The target was ribosome-binding factor A from an unclassified gammaproteobacterium, a protein that helps the small ribosomal subunit mature. The site spanned a helix, the neighboring strands and their loops, and the binder was a 63-residue minibinder with two helices.

Target sequence: MDVHFKRTDRVAEQIQKSLAMLIQKSLKDPRLGMITVNEVRVTKDLAYADVYFSVFPDEHAKQTELLLSNASSFLRKQLALELSTRITPKLRFRFDASLAQGEKITRALMEGRQSPSSLEDDELGV

Starting binder: SAKELADRLEKATLDAKIAFTKELNRLYKESGERRKKIEEIAAEFFELSDKMYDIVIELRAMQ

Structure prediction before any mutation:
Amino acid sequence: MDVHFKRTDRVAEQIQKSLAMLIQKSLKDPRLGMITVNEVRVTKDLAYADVYFSVFPDEHAKQTELLLSNASSFLRKQLALELSTRITPKLRFRFDASLAQGEKITRALMEGRQSPSSLEDDELGV
Amino acid sequence: SAKELADRLEKATLDAKIAFTKELNRLYKESGERRKKIEEIAAEFFELSDKMYDIVIELRAMQ
């Protein structure tokens, strides 16, 4: 099987799945809310994994982010036992306010693309 | 295949958790004295989602 180009995607999927379980089963801190690991993005060199999470109640978001960051070395060690790679990325936890995804309309989007003229999406509509 | 079914179930479960968490937080902020009931519903939902992930694991083990 030759899947070179999917290695980072596969690693990100493995991390997302494993972290969801590890956080729920291994972190017994009652200050943690109910966490969902929404998405993991891994850098190409496997040095970092950006872990976007949501939490209920979200009034716990700052506390939860801090607790997860403080546990990151522990979680990374547990994760290394489950990954098939020799290198396990360092974990960076980011609270995923839906704002970050829904409000990607902030400025960064404006600088991209303006134009080619794919005029109007004729058939596809989007 | 069992792998495709597992992938579809895992994705559907994640999407449901994300959407439900957003709506639970909205209700929680509005509810005042019903916050305990919402917490119980949340706990039940997350427990069920854990069982769905267990099924995903079993499907993948069938390879």

Nothing here was measured: the structures came from a prediction model, and each change in binding reflects how that model judged the mutant's interface.

At the start, binder residues L24, Y28, I38 and A42 gathered around target F56, while A42 and F46 lay against target M34. Binder N25 hydrogen-bonded to the backbone of target V55 and D58, and binder K29 and R35 formed salt bridges with target D58 and E59. Each mutant was compared with the parent, the best design up to that point. All replacements were in the binder.

## K22E + L24F

Computed binding fell sharply with K22E + L24F. In the first helix, K22 had made no stable contact with the target, while L24 had rested on target F56. The mutant could not be placed reliably, so its contacts were unknown. A phenylalanine may have crowded the space around F56, but the charge reversal at 22 could also have contributed.

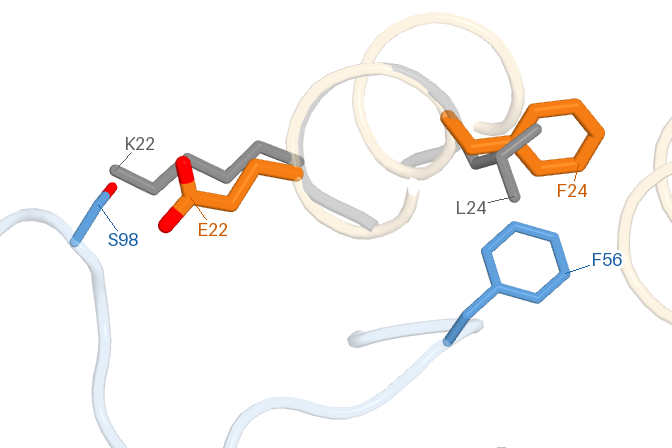
K22E + L24F laid onto the parent's pose near target F56 and S98, with old side chains in gray, new ones in orange and target residues in blue. The close-ups each come from a single predicted structure, whose polar contacts are dashed; the text follows the consensus of the predictions, so the two can differ.

## K17Y + A42I

The predicted effect of K17Y + A42I was strongly negative. Binder K17, in the first helix, had packed against target T36, and A42, in the second, against target M34 and F56. Again the model found no convincing pose. A rigid ring and a branched side chain may each have been hard to accommodate, and their effects could not be separated.

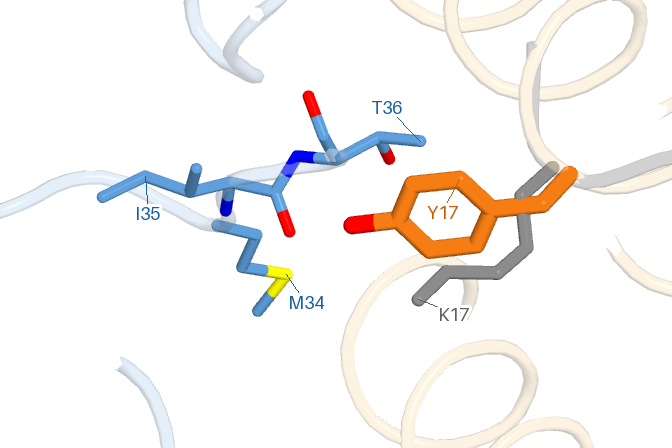
K17Y laid onto the parent's pose beside target M34, I35 and T36.

## F46Y

F46Y left predicted affinity essentially unchanged. The tyrosine kept the phenylalanine's contact with target M34 and also reached target F56, while binder A42 lost touch with M34. The extra hydroxyl seemed to be tolerated, with packing redistributed more than improved.

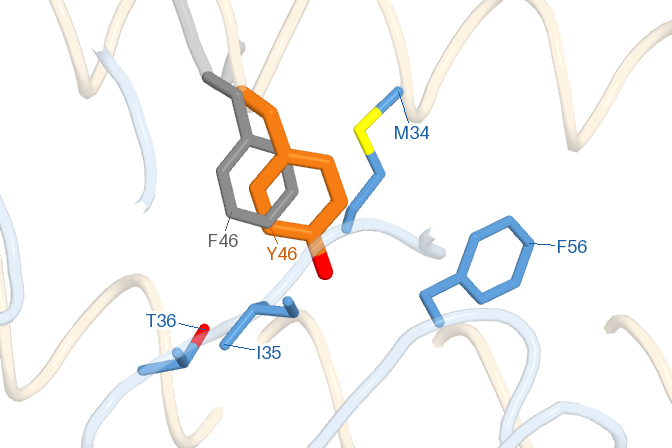
F46Y with target M34, I35, T36 and F56.

## D54M

Computed binding held steady with D54M. The aspartate, late in the second helix, had only grazed target M21, and the methionine found no lasting partner. A hydrophobic side chain probably offers little unless it can settle against something.

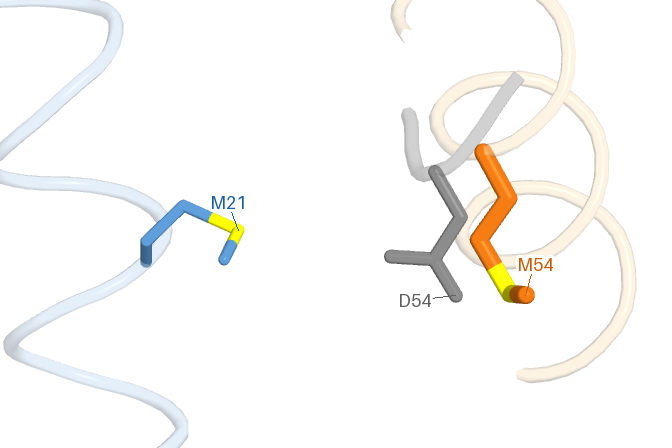
D54M near target M21.

## D50L

The predicted effect of D50L was neutral. The aspartate's hydrogen bond to target Q24 gave way to leucine packing against Q24 and M21 on the target helix, and binder D54 gained a salt bridge with target K25. The gains and the loss may have roughly canceled.

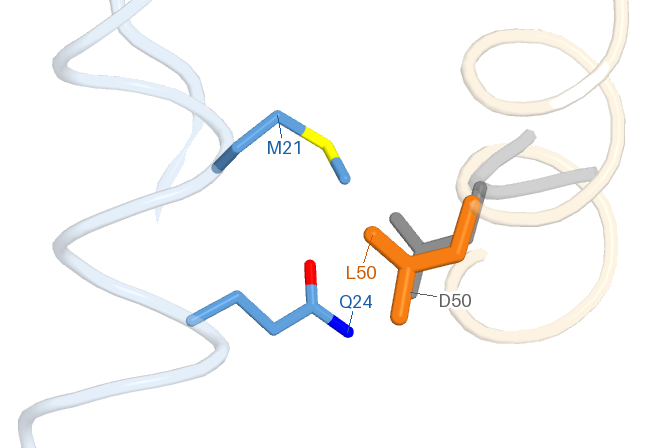
D50L beside target M21 and Q24.

## A43V

A43V was expected neither to help nor to hurt. The alanine, in the second helix, had just brushed target M34, whereas the larger valine packed against it. Binder I57 also picked up target M21. The contacts did not explain why this added packing brought no benefit.

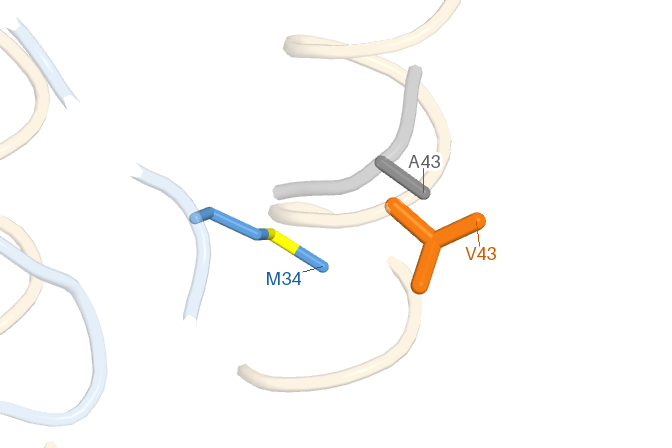
A43V next to target M34.

## F46P

With F46P, predicted affinity was lower. The phenylalanine had covered target M34, and the mutant had no dependable pose. Proline lacks the backbone NH that helical hydrogen bonding requires, so it plausibly distorted the second helix in the middle of its binding face.

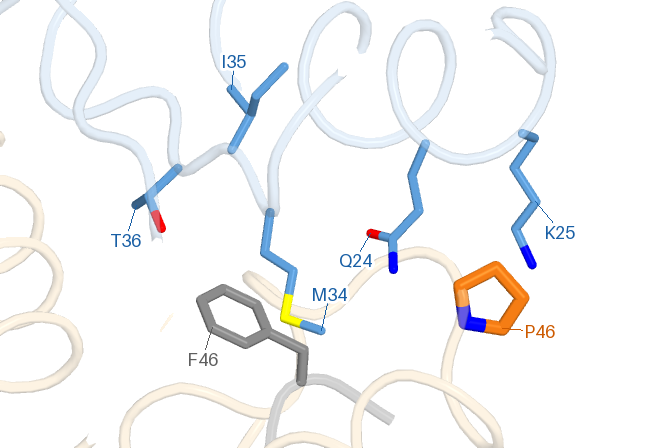
F46P laid onto the parent's pose near target Q24, K25, M34, I35 and T36.

## D50N

D50N made no real difference to computed binding. The asparagine lay against target Q24 without keeping the aspartate's hydrogen bond, and binder I57 gained contact with target M21. Together with D50L, this suggested that neither the negative charge nor that hydrogen bond was essential.

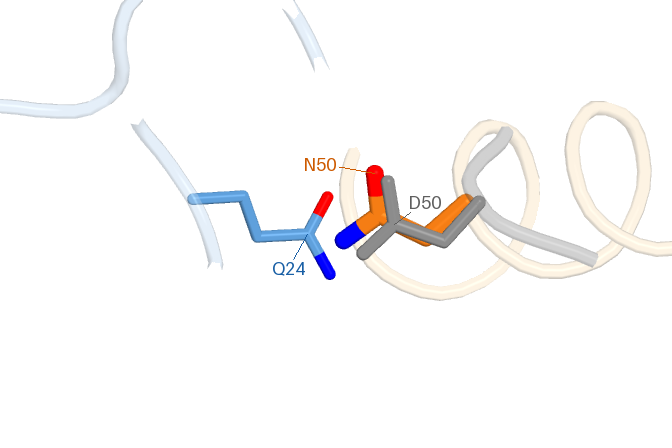
D50N beside target Q24.

## R35K

Predicted affinity stayed level with R35K. Early in the second helix, the arginine had formed a salt bridge with target E59, which the shorter lysine scarcely reached. Salt bridges exposed to water often contribute little, and that may have been true of this one.

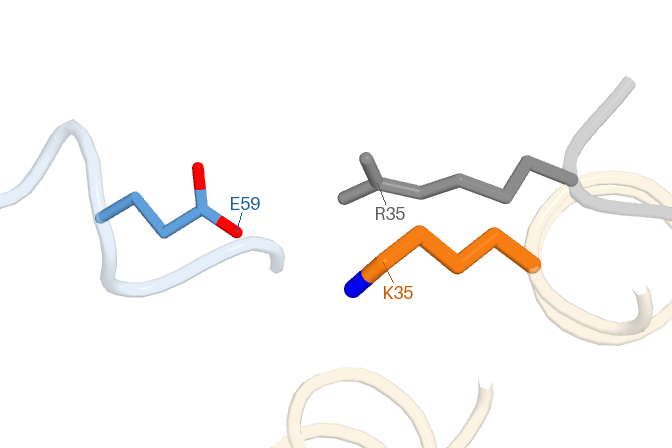
R35K near target E59.

## I38F

Computed binding went down with I38F. The isoleucine, in the second helix, had packed against target F56, but the phenylalanine made only glancing contact. The larger, flatter side chain apparently could not occupy the same space, so more hydrophobic bulk produced less packing.

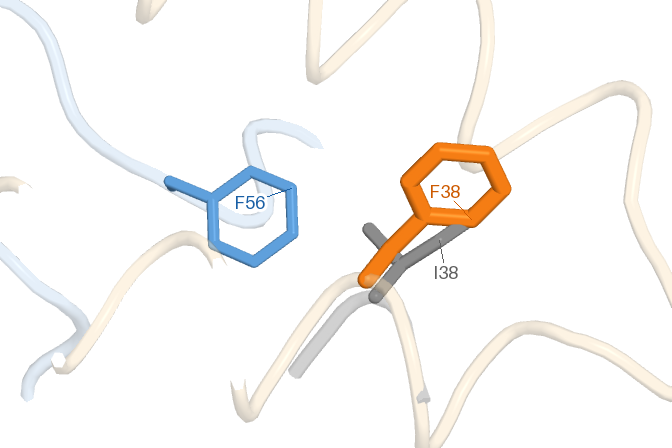
I38F beside target F56.

## L24A

L24A was expected to help, and the mutant became the parent. The alanine still touched target F56, as the leucine had, and binder T21, one helical turn away, gained contacts with target S54 and V55. Trimming the side chain may have let the first helix settle closer to that strand. This would also fit the large predicted loss with the pair containing L24F.

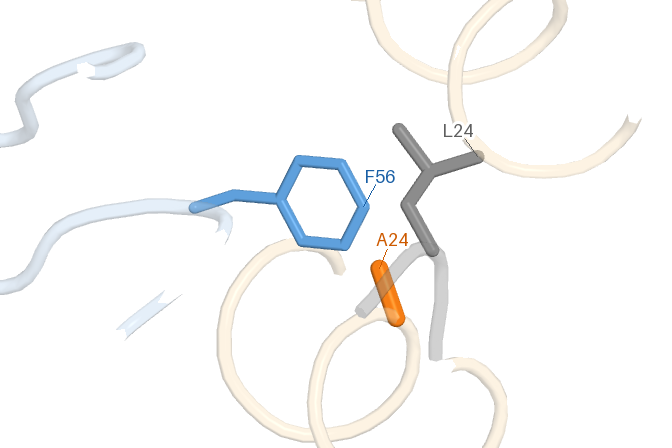
L24A against target F56.

## K17M

Predicted affinity was much higher with K17M, which was carried forward alongside L24A. The methionine packed against target T36, as the lysine had. Further along the first helix, binder L14 gained contact with target Q16 and K17, and binder K11 with target K17. Binder R60 no longer sat near the like charge of target K17, although binder N25 lost its contact with target P57.

Methionine is about as long and flexible as lysine but uncharged, so it probably lay against the strand without the cost of stripping water from a charge. The tyrosine tried earlier, together with A42I, was also uncharged but much less adaptable in shape.

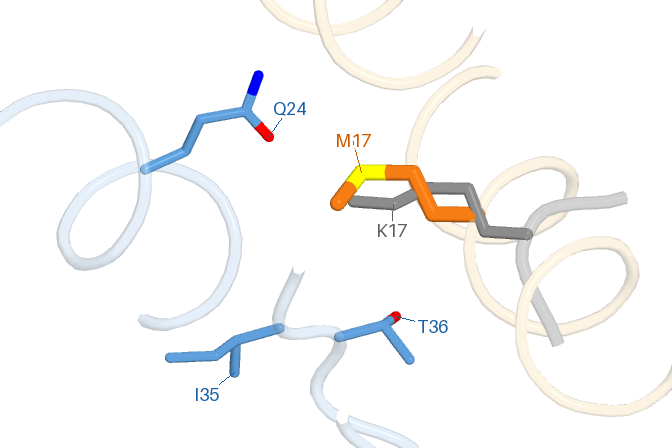
K17M among target Q24, I35 and T36.

## E10Q + F46K

Computed binding went up with E10Q + F46K, and both replacements joined the parent. In the first helix, Q10 kept the glutamate's packing against target K17 and added a hydrogen bond to its backbone. In the second, K46 retained the contact with target M34 and a backbone hydrogen bond to target Q24 that F46 had also made in the parent, but stopped packing against Q24. Binder M17, F20 and F45 all gained contact with M34, while binder I57 lost target K25.

Glutamine can donate a hydrogen bond where glutamate cannot, and the slimmer lysine may have let its neighbors close around M34. Neither replacement was tried alone, so the credit belonged to the pair.

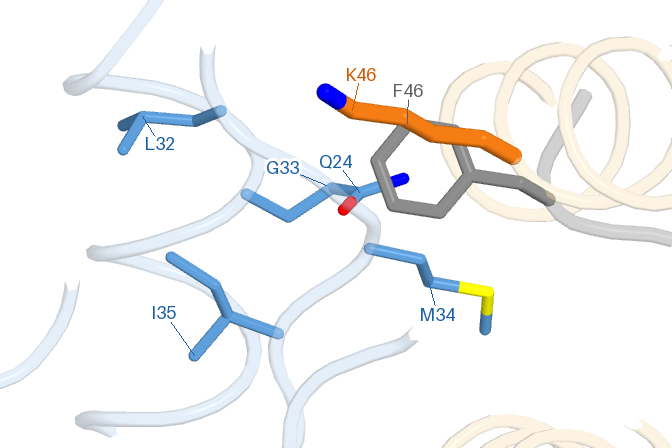
F46K with target Q24, L32, G33, M34 and I35.

## T21V + E39L

T21V + E39L had no clear predicted effect. The valine kept the threonine's contacts with target T36, S54 and V55 and added M34 and F56. L39 packed against target F56, which the glutamate had hardly reached. Meanwhile, salt bridges from binder R35 to target E59 and from binder D50 to target K28 disappeared. These losses may have offset the new packing, or the strands may already have been adequately covered.

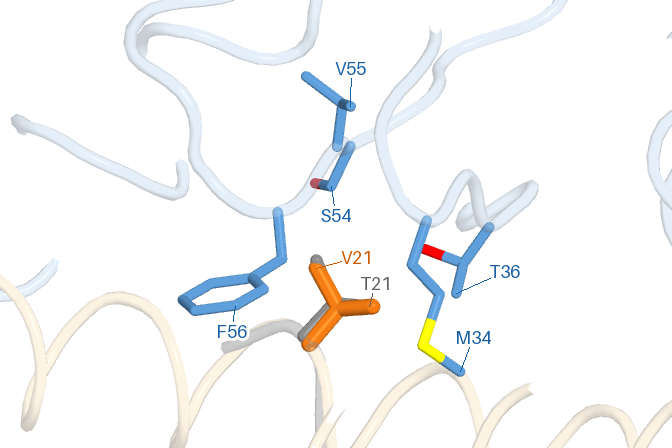
T21V against target M34, T36, S54, V55 and F56.

## D50M

Predicted affinity was about the same after D50M. In this parent, D50 packed against target K25 and formed salt bridges with target K25 and K28. The methionine exchanged these for packing against target Q24, and binder S49 lost its hydrogen bond to Q24. As with leucine and asparagine, position 50 seemed indifferent to the kind of contact it made.

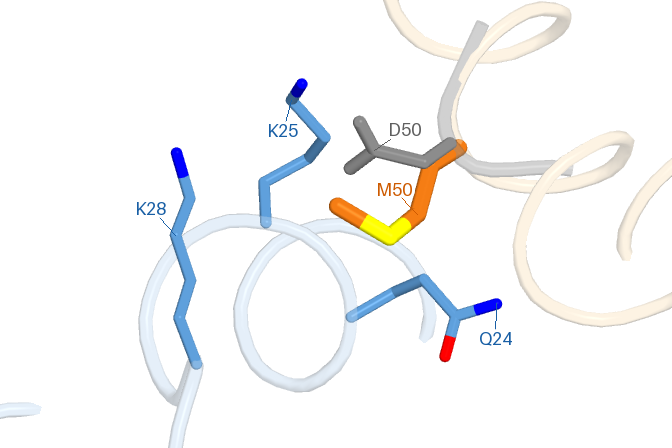
D50M near target Q24, K25 and K28.

## R35K + A42F

R35K + A42F was expected to hurt. The lysine lost the arginine's salt bridge to target E59 and found no other partner. F42 touched target M34 as well as the alanine's partner, F56, but binder F20 lost its contact with M34. Since R35K alone had been neutral in an earlier parent, crowding by the new ring was the likelier cause, a reading consistent with the pair containing A42I.

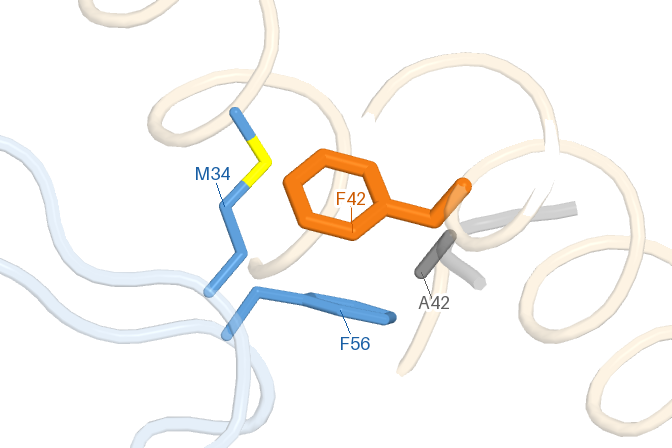
A42F beside target M34 and F56.

## V56W

The predicted effect of V56W was negative. Near the end of the second helix, the tryptophan packed against target M21, which the valine had only skimmed, and binder R60 gained a salt bridge with target E82. However, binder R35 lost its bridge to target E59, and binder D50 lost both its packing against target K25 and its bridge to target K28. Changes so widely spread suggested that the bulky ring had shifted the helix.

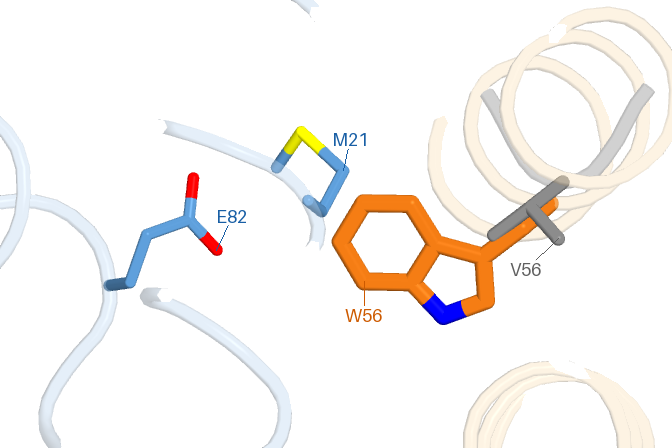
V56W with target M21 and E82.

## K22F

With K22F, computed binding barely moved. In this parent the lysine, in the first helix, lay against target L99, whereas the phenylalanine made no consistent contact. The L99 contact was probably peripheral and cheap to lose.

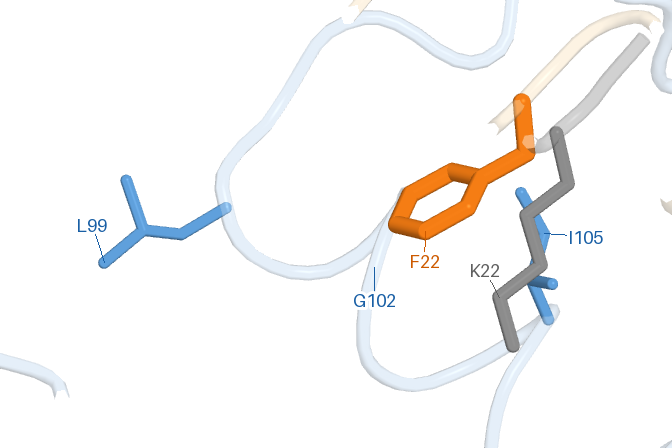
K22F near target L99, G102 and I105.

## What the target wants

The best design overall carried E10Q + K17M + L24A + F46K. Its predicted affinity was much higher than that of the starting binder, and its interface was modeled with confidence.

Final binder: SAKELADRLQKATLDAMIAFTKEANRLYKESGERRKKIEEIAAEFKELSDKMYDIVIELRAMQ

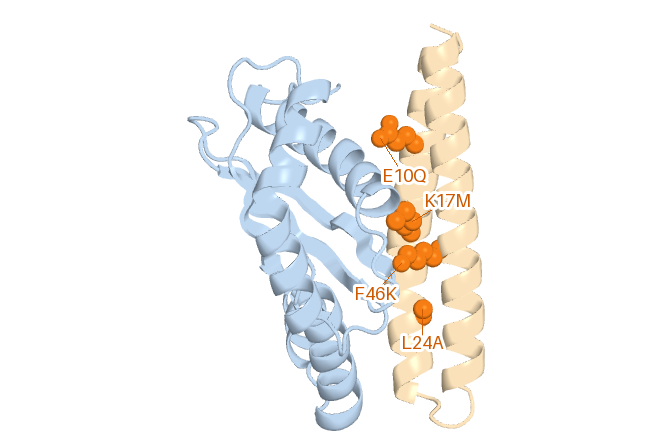
The whole final complex, with the target in pale blue, the binder in pale orange and side chains that differ from the start as orange spheres.

The predictions favored a close fit around two hydrophobic target residues, F56 and M34. Around F56, they favored a small alanine at binder position 24 and a branched aliphatic side chain at 38, with A42 and the aromatic Y28 completing the enclosure. Over M34 and T36, they favored the flexible, uncharged methionine at binder position 17, the largest single predicted gain. Binder F20, F45 and K46 also covered M34, and K46 was favored together with Q10, which hydrogen-bonded to the backbone of target K17.

Binder N25 held the backbone of target V55 and D58, K29 paired with target D58, and Y53 lay along the target helix, though none of these was varied. Binder positions 35, 43, 50 and 54 tolerated the single replacements tried, as did 22, with no predicted gain.

The predictions argued against proline within the second helix and against large rings at binder positions 38 and 56. Extra bulk at 24 and 42 and a ring at 17 also looked unfavorable, although those were only tried in pairs. For this target, the predictions favored side chains that let both helices sit snugly over side chains that simply added hydrophobic surface.